# A nanobody against a phage tail protein, one edit at a time

The target is a phage tail protein from a Caulobacteraceae bacterium; the sequence shown may be a single domain of it.

Target sequence: MNLASKILAIKLKEETMSVPEWDAIIGIREMNVEQRLRFAEDAKKWPAVAMVRLLITCAFDPETGKPLFEQAHHDSLLQQPGAVVDRIVTEICRISGLGTAESEAAEKN

Starting nanobody, the first parent, numbered straight along the chain: QVQLQESGGGLVQPGGSLRLSCAASGSSISKYVMGWYRQPPGKQREWVATIFFGRLRLYADSVKGRFAISRDNAKNTVYLQMNDLKPEDTAVYYCNADRGYSQSWGQGTQVTVSS

Computed backbone of the complex, before any changes:
Amino acid sequence: MNLASKILAIKLKEETMSVPEWDAIIGIREMNVEQRLRFAEDAKKWPAVAMVRLLITCAFDPETGKPLFEQAHHDSLLQQPGAVVDRIVTEICRISGLGTAESEAAEKN
Amino acid sequence: QVQLQESGGGLVQPGGSLRLSCAASGSSISKYVMGWYRQPPGKQREWVATIFFGRLRLYADSVKGRFAISRDNAKNTVYLQMNDLKPEDTAVYYCNADRGYSQSWGQGTQVTVSS
């Protein structure tokens, strides 16, 4: 396998996380390049929509490996407690390399 | 229906600092993703920074390392700390509250960076 083929075979990072409010353990997956560009574009215009779309894109059922949510859930996810969804999105962003040191220092609230 | 009022703009020399405030009324900012946008003279409104519900903050490349967005839910206020200001930062700055299906905007505050 040449170097390019080895590099392109590397899988996106995955983690699991506990969401006590949902009585669930969910999977989260790192954004690929296309997904990161879409998130950046959405966040400039409609950041709450960007948050929910990222959840649909990157959250998965750890038992099946399939997406946890679908586009049909979009409006229902907008009605979920913001703090819960934000915590999950924050972890997706962290494993995706978002949230630099200066951004983390500025996030104290 | 949330209403937003920006303040803290003014005239400042290059290299200087300003802190913008966005006071909200009619609803709690805790329900919204909050942001700052700006409209430079003769240009379209452009995104500056977003603060989500927790620790996630996003910035335009042109302001990274110089600007810091924060929120104080108890005071129902969002801030934009602007350091190392440059002439190209001259704009009307607008606060935005977003909940996915609707957005609210303030009236804007003028920031002018000139010697």
């Amino acid at each position: 396998m040449n170097l390019a083929s080895k590099i392109l075979a590397i899988k996106l990072k995955e983690e699991t996380m506990s969401v006590p409010e949902w009585d669930a353990i969910i999977g989260i997956r790192e954004m690929n390049v296309e997904q990161r560009l879409r998130f950046a574009e959405d966040a400039k215009k409609w950041p709450a929509v960007a948050m929910v779309r990222l959840l649909i894109t990157c959250a998965f059922d750890p038992e099946t490996g399939k997406p946890l949510f679908e586009q049909a859930h979009h409006d229902s996810l907008l009605q979920q407690p913001g703090a819960v969804v934000d915590r999950i999105v924050t972890e997706i962003c962290r494993i995706s390399g978002l949230g630099t040191a200066e951004s983390e220092a500025a996030e104290k609230n | 229906q949330v209403q937003l009022q920006e303040s803290g703009g003014g005239l400042v020399q290059p290299g200087g600092s300003l802190r913008l405030s966005c006071a909200a009324s009619g609803s709690s900012i805790s329900k919204y993703v909050m942001g700052w946008y700006r409209q430079p003279p003769g240009k379209q409104r452009e995104w500056v920074a977003t603060i989500f519900f927790g620790r996630l903050r996003l910035y335009a490349d042109s302001v990274k390392g110089r600007f810091a967005i924060s929120r104080d839910n108890a005071k129902n206020t969002v801030y934009l700390q602007m350091n190392d200001l440059k002439p190209e930062d001259t704009a009307v700055y607008y606060c935005n509250a977003d909940r996915g299906y609707s957005q609210s905007w303030g009236q804007g505050t003028q920031v002018t960076v000139s010697s």

The structures here are computed, and so is every verdict on binding, which rests on how a structure prediction model rated the interface; nothing was measured.

1. The first mutant put arginine in place of Gly100, in the third binding loop, CDR3. The glycine had sat close to the target's Trp46, Ala48, Val49 and Leu78 without making firm contact. Should this edit be made, recognition of the target was predicted to deteriorate, so the parent stayed as it was. The arginine side chain hydrogen-bonded to the backbone of the target's Leu78 and lay against Gln79, while the binder's Tyr101 gained contact with Val49. Those additions did not pay off in the prediction, perhaps because a long, charged side chain suits such a largely nonpolar neighborhood poorly.

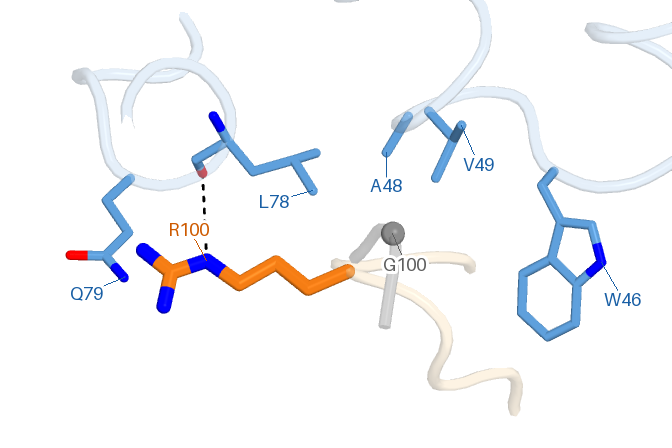
Arginine in place of Gly100 near the target's Trp46, Ala48, Val49, Leu78 and Gln79, with the old side chain in gray, the new one in orange and the target's residues in blue. Here and below, any dashes link polar atoms that lie close in one sampled model; only those that persist from model to model count as bonds in the text.

2. Next came leucine in place of Phe52, in the second loop, CDR2. The phenylalanine had rested against the target's Pro47 and Met51. What this edit did to binding, by prediction, was weaken it badly, and the parent was kept. The model could no longer place the binder with confidence, so there were no new contacts to read. Leucine is greasy too, only smaller and without the ring, and the contacts alone do not explain so large a drop.

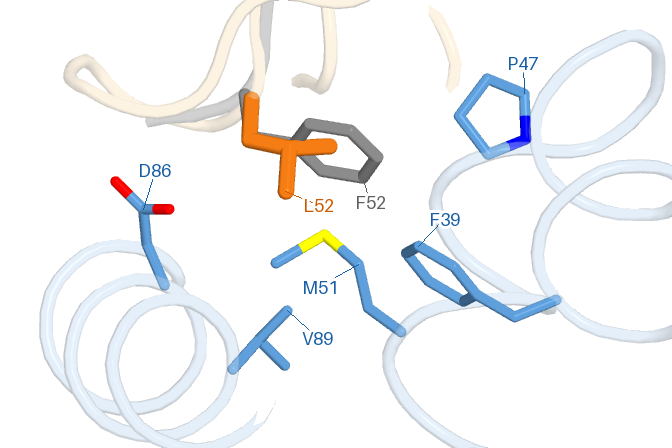
Leucine in place of Phe52, shown with the target's Phe39, Pro47, Met51, Asp86 and Val89.

3. This mutant carried threonine in place of Asp98, in CDR3. The aspartate had touched the target's Trp46 and Pro47, and its side chain had hydrogen-bonded to the backbone of Ala48. Binding by the Thr98 variant was predicted to trail that of the parent by a wide margin, and the parent stood. Threonine kept the contact with Pro47 but lost both the one with Trp46 and the hydrogen bond. The missing hydrogen bond is the likeliest reason, since threonine's shorter side chain did not replace it.

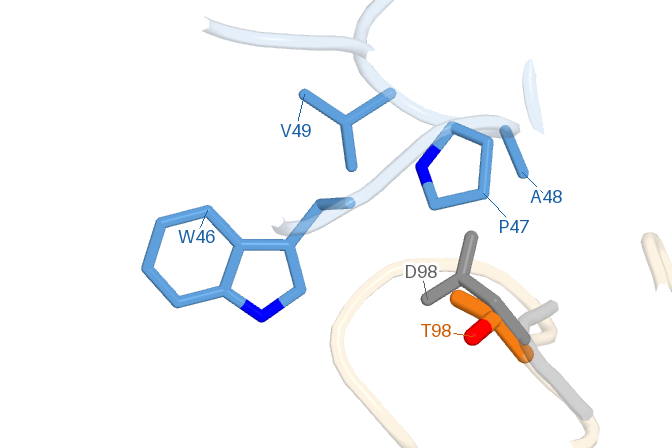
Threonine in place of Asp98, shown with the target's Trp46, Pro47, Ala48 and Val49.

4. Back to CDR2, with glycine in place of Phe52. In the parent, that phenylalanine still leaned on the target's Pro47 and Met51. Swapped into the parent, the edit was predicted to boost binding to the target, and the Gly52 design became the new parent. Glycine itself came only loosely near the target's Asp86. Around it, though, the binder's Tyr37 settled against Lys44, the backbone of Arg55 hydrogen-bonded to Asp86, and Leu56 reached Met51. Removing a bulky side chain may have let the rest of the loop sit closer.

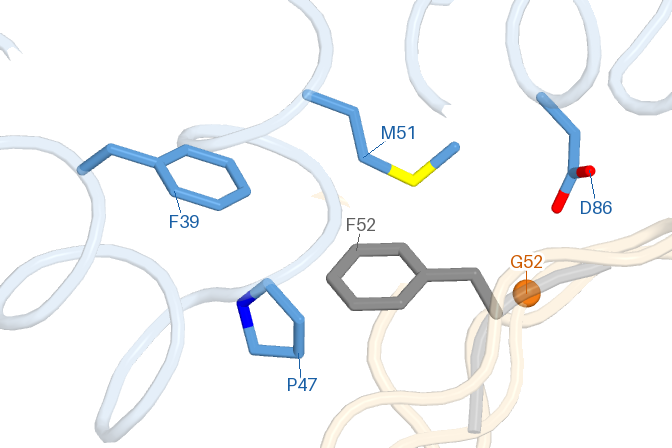
Glycine in place of Phe52, shown with the target's Phe39, Pro47, Met51 and Asp86.

5. Here serine went in place of Tyr101, in CDR3. The tyrosine had only grazed the target's Trp46 and Gln79. Carrying Ser101, the binder was, in relation to the parent, predicted to be about unchanged in binding, and the edit was not taken forward. Serine stayed loosely near Trp46 and lost touch with Gln79. The tyrosine had been making little firm contact, so there was probably little to lose.

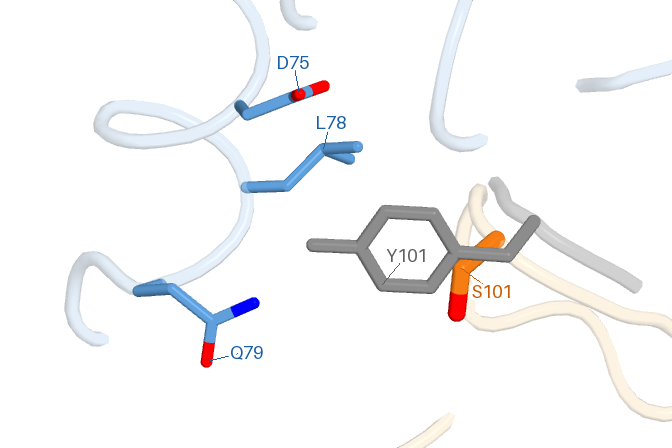
Serine in place of Tyr101, shown with the target's Asp75, Leu78 and Gln79.

6. The next mutant had tryptophan in place of Arg55, in CDR2. The arginine's recorded contact was a hydrogen bond from its backbone to the target's Asp86. Should the edit be made, recognition was predicted to deteriorate, and the parent was retained. Tryptophan kept that backbone hydrogen bond, and the binder's Val33 picked up contact with Met51, but Leu56 lost its own contact with Met51. One plausible reason is charge: tryptophan gives up arginine's positive charge close to an acidic target residue.

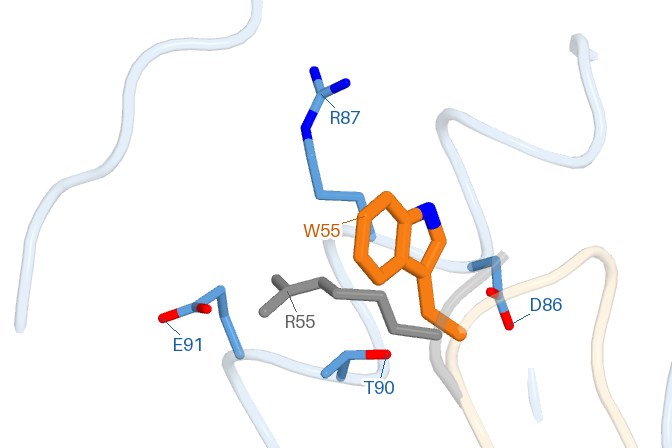
Tryptophan in place of Arg55, shown with the target's Asp86, Arg87, Thr90 and Glu91.

7. One position earlier in CDR2, leucine took the place of Gly54. The glycine had offered the target only its backbone, hydrogen-bonded to Asp86. What this edit did to binding, by prediction, was strengthen it, and the Leu54 design became the parent. The backbone hydrogen bond survived, and the new side chain now lay against Asp86 as well. Two contacts elsewhere went missing, Tyr37 with the target's Lys44 and Leu56 with Val89. The gain probably reflects added contact surface where glycine had no side chain to give.

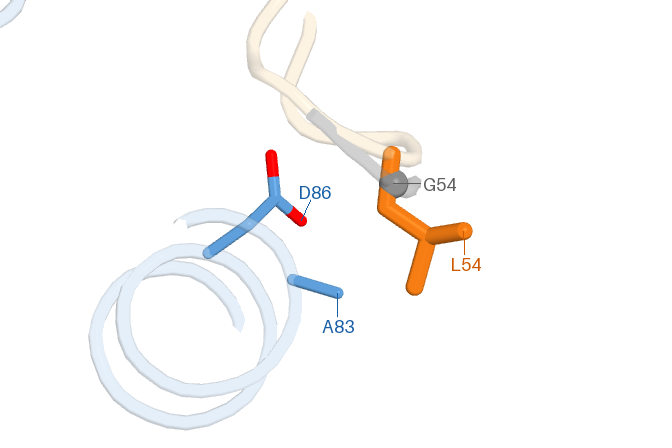
Leucine in place of Gly54, shown with the target's Ala83 and Asp86.

8. Attention moved to the first loop, CDR1, with phenylalanine in place of Val33. The valine had nestled against the target's Pro47 and Ala48. Binding by the Phe33 variant was predicted to fall far behind that of the parent, which therefore stayed. Phenylalanine held both contacts and added Met51. In exchange, the binder's Phe53 lost Met51, and the backbone of Leu56 lost its hydrogen bond to Asp86. The larger ring may have crowded the neighboring loop out of position.

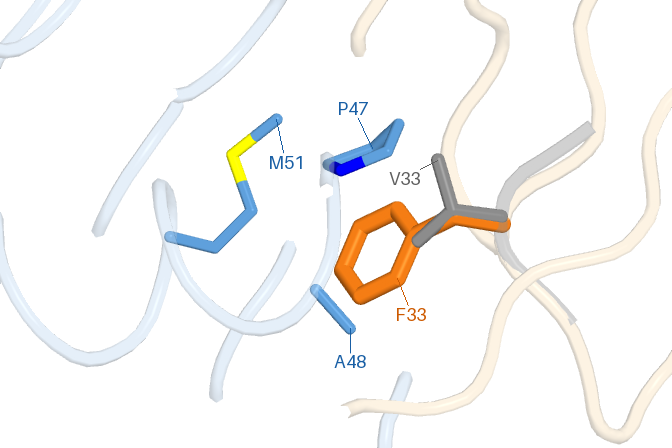
Phenylalanine in place of Val33, shown with the target's Pro47, Ala48 and Met51.

9. The same position was then given leucine in place of Val33, with the valine again contacting the target's Pro47 and Ala48. Swapped into the parent, the change was predicted to impair binding severely, and it was not carried forward. Leucine kept both contacts and added Met51, while the binder's Leu56 gained Val89. On contacts alone this looks like an improvement, so they do not explain the result. Since leucine is only slightly larger than valine, the space here may be tight.

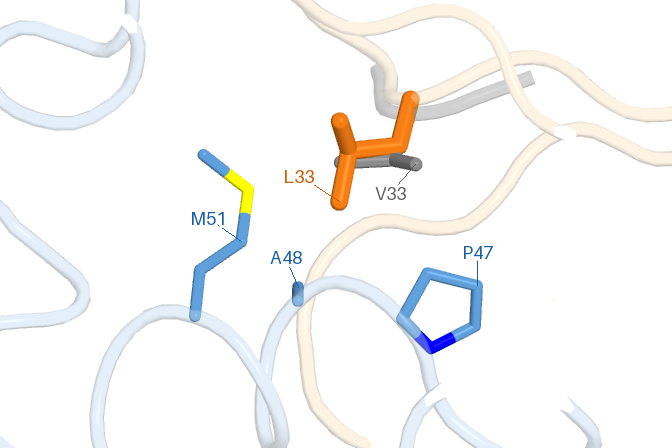
Leucine in place of Val33, shown with the target's Pro47, Ala48 and Met51.

10. This mutant placed lysine in place of Gly52, the glycine brought in earlier, which passed close to the target's Asp86 without firm contact. Carrying Lys52, the binder was, in relation to the parent, predicted to be badly impaired in binding, and the parent remained. The model found no placement it could trust, so no contacts can be cited. An acidic neighbor might seem to invite a lysine, but any such attraction did not rescue the prediction; a long side chain may simply not fit.

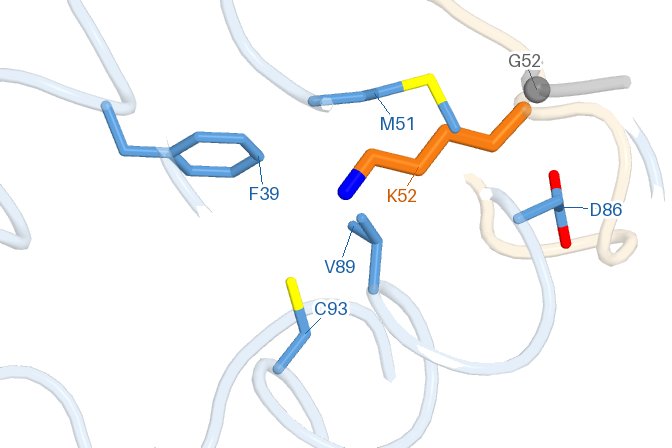
Lysine in place of Gly52, laid onto the earlier design's pose, with the target's Phe39, Met51, Asp86, Val89 and Cys93.

11. At the far end of CDR2, glycine went in place of Tyr59, a residue with no steady contact to the target. Should this edit be made, recognition was predicted to deteriorate, and the parent was kept. The backbone of Gly59 hydrogen-bonded to the target's Glu102, the binder's Leu58 met Leu98, and its Ala68 met Ala106. Against that, the binder's Phe53 lost its contact with Asp86. The tyrosine may have mattered for holding the binder's own loop in shape, since glycine is far more flexible.

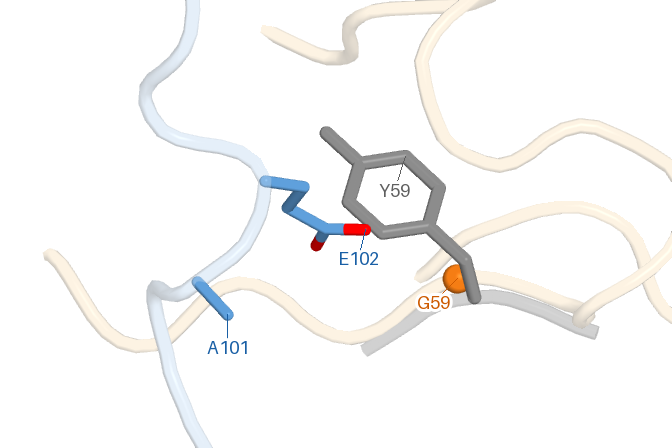
Glycine in place of Tyr59, shown with the target's Ala101 and Glu102.

12. Then came glutamine in place of Phe53, in the middle of CDR2. The phenylalanine had touched the target's Met51, Gly82 and Asp86, and its backbone had hydrogen-bonded to Asp86. What the edit did to binding, by prediction, was strengthen it, and the Gln53 design became the parent. Glutamine kept Gly82 and the backbone hydrogen bond but gave up the side-chain contacts with Met51 and Asp86. Nearby, the binder's Leu54 reached Arg87 and Leu56 reached Val89. A polar side chain may simply be more at home than an aromatic ring beside the charged Asp86.

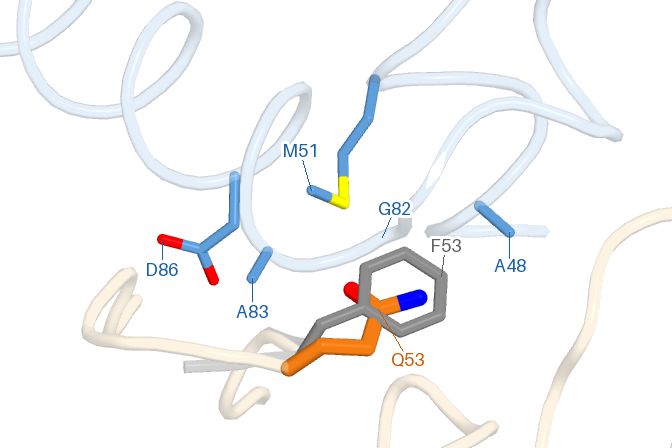
Glutamine in place of Phe53, shown with the target's Ala48, Met51, Gly82, Ala83 and Asp86.

13. Still in CDR2, leucine replaced Arg57, which had hovered near the target's Glu102. Binding by the Leu57 variant was predicted to resemble that of the parent, and the edit was left behind. Leucine made no steady contact with the target. Elsewhere, the binder's Arg55 formed a salt bridge with Glu91, while Thr50 lost Pro47. The original arginine was only loosely engaged, which fits the small effect.

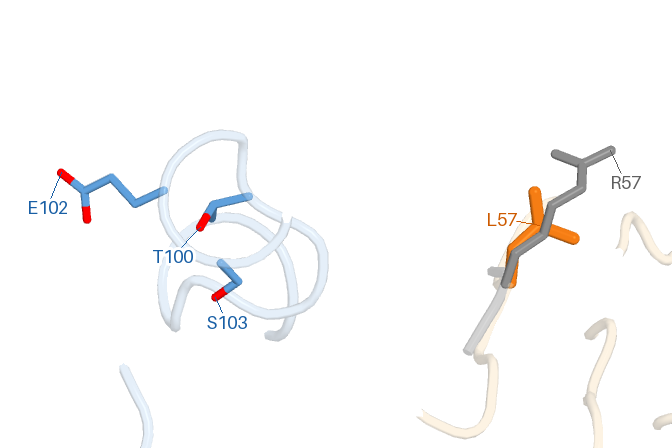
Leucine in place of Arg57, shown with the target's Thr100, Glu102 and Ser103.

14. CDR3 came up again, with asparagine in place of Asp98. The aspartate was touching the target's Pro47, its side chain hydrogen-bonded to the backbone of Ala48. Swapped into the parent, the change was predicted to leave binding about as it was, and the parent stood. Asparagine reproduced both contacts, and the binder's Tyr101 gained contact with Trp46 and a hydrogen bond to the target's Arg53. The two side chains are nearly the same size, so the hydrogen bond probably matters more here than the negative charge.

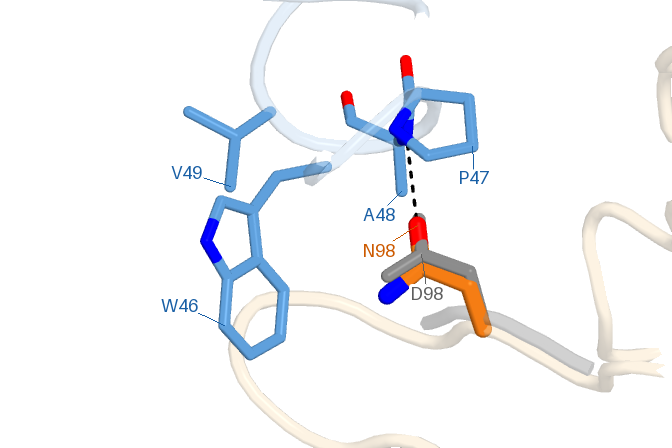
Asparagine in place of Asp98, shown with the target's Trp46, Pro47, Ala48 and Val49.

15. Now lysine in place of Gly100, the glycine still lying loosely near the target's Trp46, Ala48, Val49 and Leu78. Carrying Lys100, the binder was, in relation to the parent, predicted to be impaired in binding, and the parent did not change. Lysine hydrogen-bonded to Gln79, but the whole pose shifted and the binder's Thr50 lost Pro47. As with arginine, a long charged side chain seems to sit poorly among these mostly nonpolar neighbors.

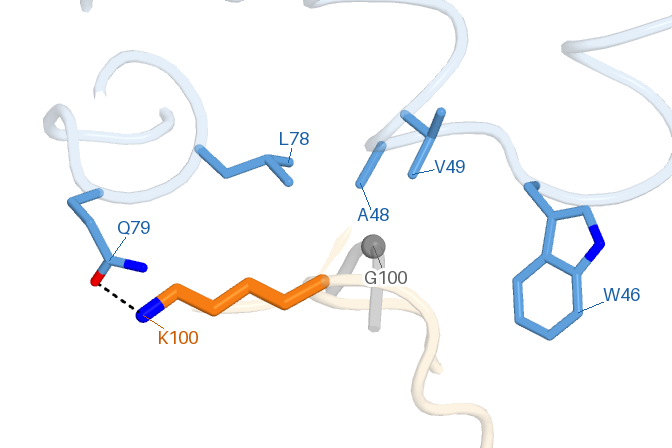
Lysine in place of Gly100, shown with the target's Trp46, Ala48, Val49, Leu78 and Gln79.

16. Next door, lysine took the place of Arg99, which had made only passing contact with the target's Ala48 and Leu78. Should this edit be made, recognition was predicted to continue essentially unaltered, and the parent was kept. Lysine remained loosely near Ala48 and no longer approached Leu78. The swap preserves the positive charge, and neither residue held the target firmly, so a small effect is unsurprising.

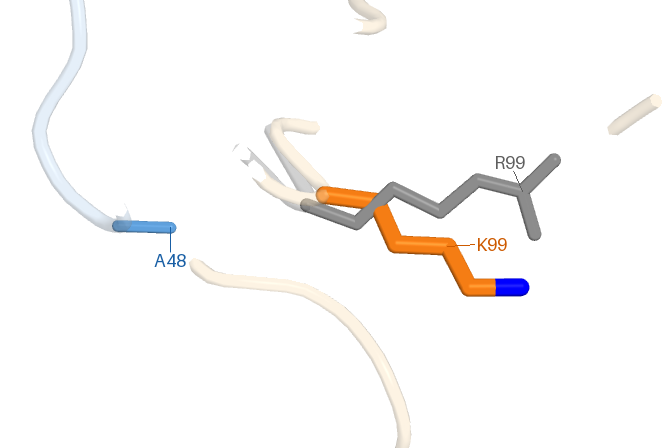
Lysine in place of Arg99, shown with the target's Ala48.

17. This mutant had valine in place of Asp98, the residue touching the target's Pro47 and hydrogen-bonding through its side chain to the backbone of Ala48. What the edit did to binding, by prediction, was weaken it badly, and the parent stood. No trustworthy placement came back, so the new contacts are unknown. Valine's side chain cannot form a hydrogen bond, which fits the losses and survivals seen at this position.

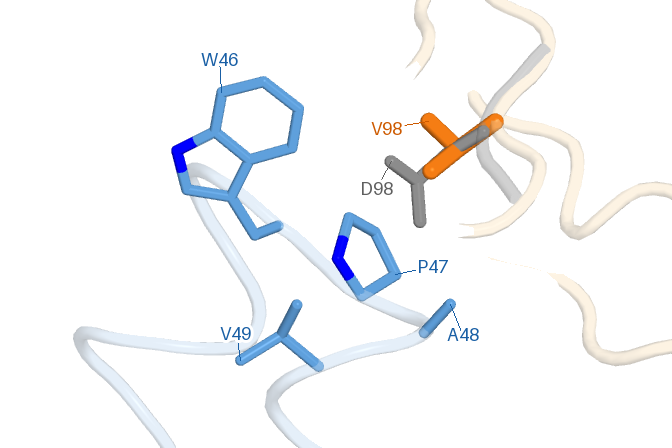
Valine in place of Asp98, shown with the target's Trp46, Pro47, Ala48 and Val49.

The best design overall was therefore the one carrying Gly52, Gln53 and Leu54, predicted to bind far better than the starting nanobody, with a confidently modelled interface.

Final sequence: QVQLQESGGGLVQPGGSLRLSCAASGSSISKYVMGWYRQPPGKQREWVATIGQLRLRLYADSVKGRFAISRDNAKNTVYLQMNDLKPEDTAVYYCNADRGYSQSWGQGTQVTVSS

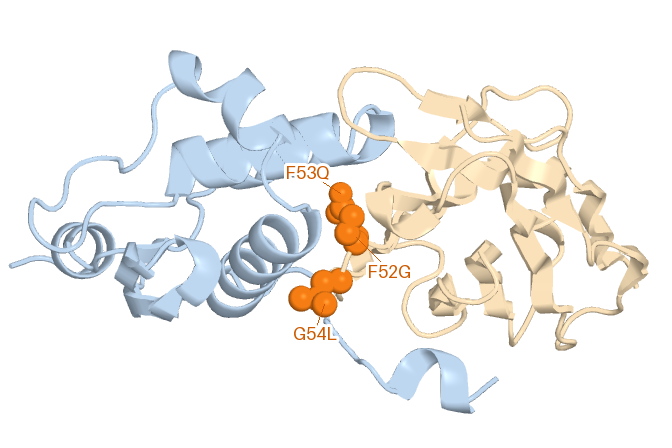
The whole final complex, with the target in pale blue, the binder in pale orange and the side chains that differ from the start as orange spheres.

What does this target want from a binder? The predictions favor a CDR2 that runs close along the helix around the target's Asp86. At position 52 they favor glycine: phenylalanine was worse, and leucine and lysine each cost a great deal. At 53, glutamine was preferred to phenylalanine, and at 54, leucine to glycine, though each of those rests on a single comparison. In the final model, Leu54 lies against Ala83, Asp86 and Arg87, and the backbones of residues 53 to 56 all hydrogen-bond to Asp86. Arginine is the better choice at 55, at least over tryptophan.

Around the target's Pro47 and Ala48, the predictions favor a compact valine at 33, and warn against anything larger there, even when it adds contacts. Position 98 needs a side chain that hydrogen-bonds to the backbone of Ala48; aspartate and asparagine both managed it, while threonine and valine did badly. Position 100 is best left as glycine, with long charged side chains avoided.

Tyr59 is worth keeping despite having no steady contact of its own, at least when the alternative is glycine. Positions 57, 99 and 101 tolerated the single changes tried, so they look like places of lesser consequence. Tyr37, Trp47, Thr50, Leu56, Leu58 and Gln103 also touch the target in the final model, but none was varied, so their importance remains an open question. The broader lesson is that extra contacts did not guarantee a better prediction: fit, and a few well-kept hydrogen bonds, seemed to count for more.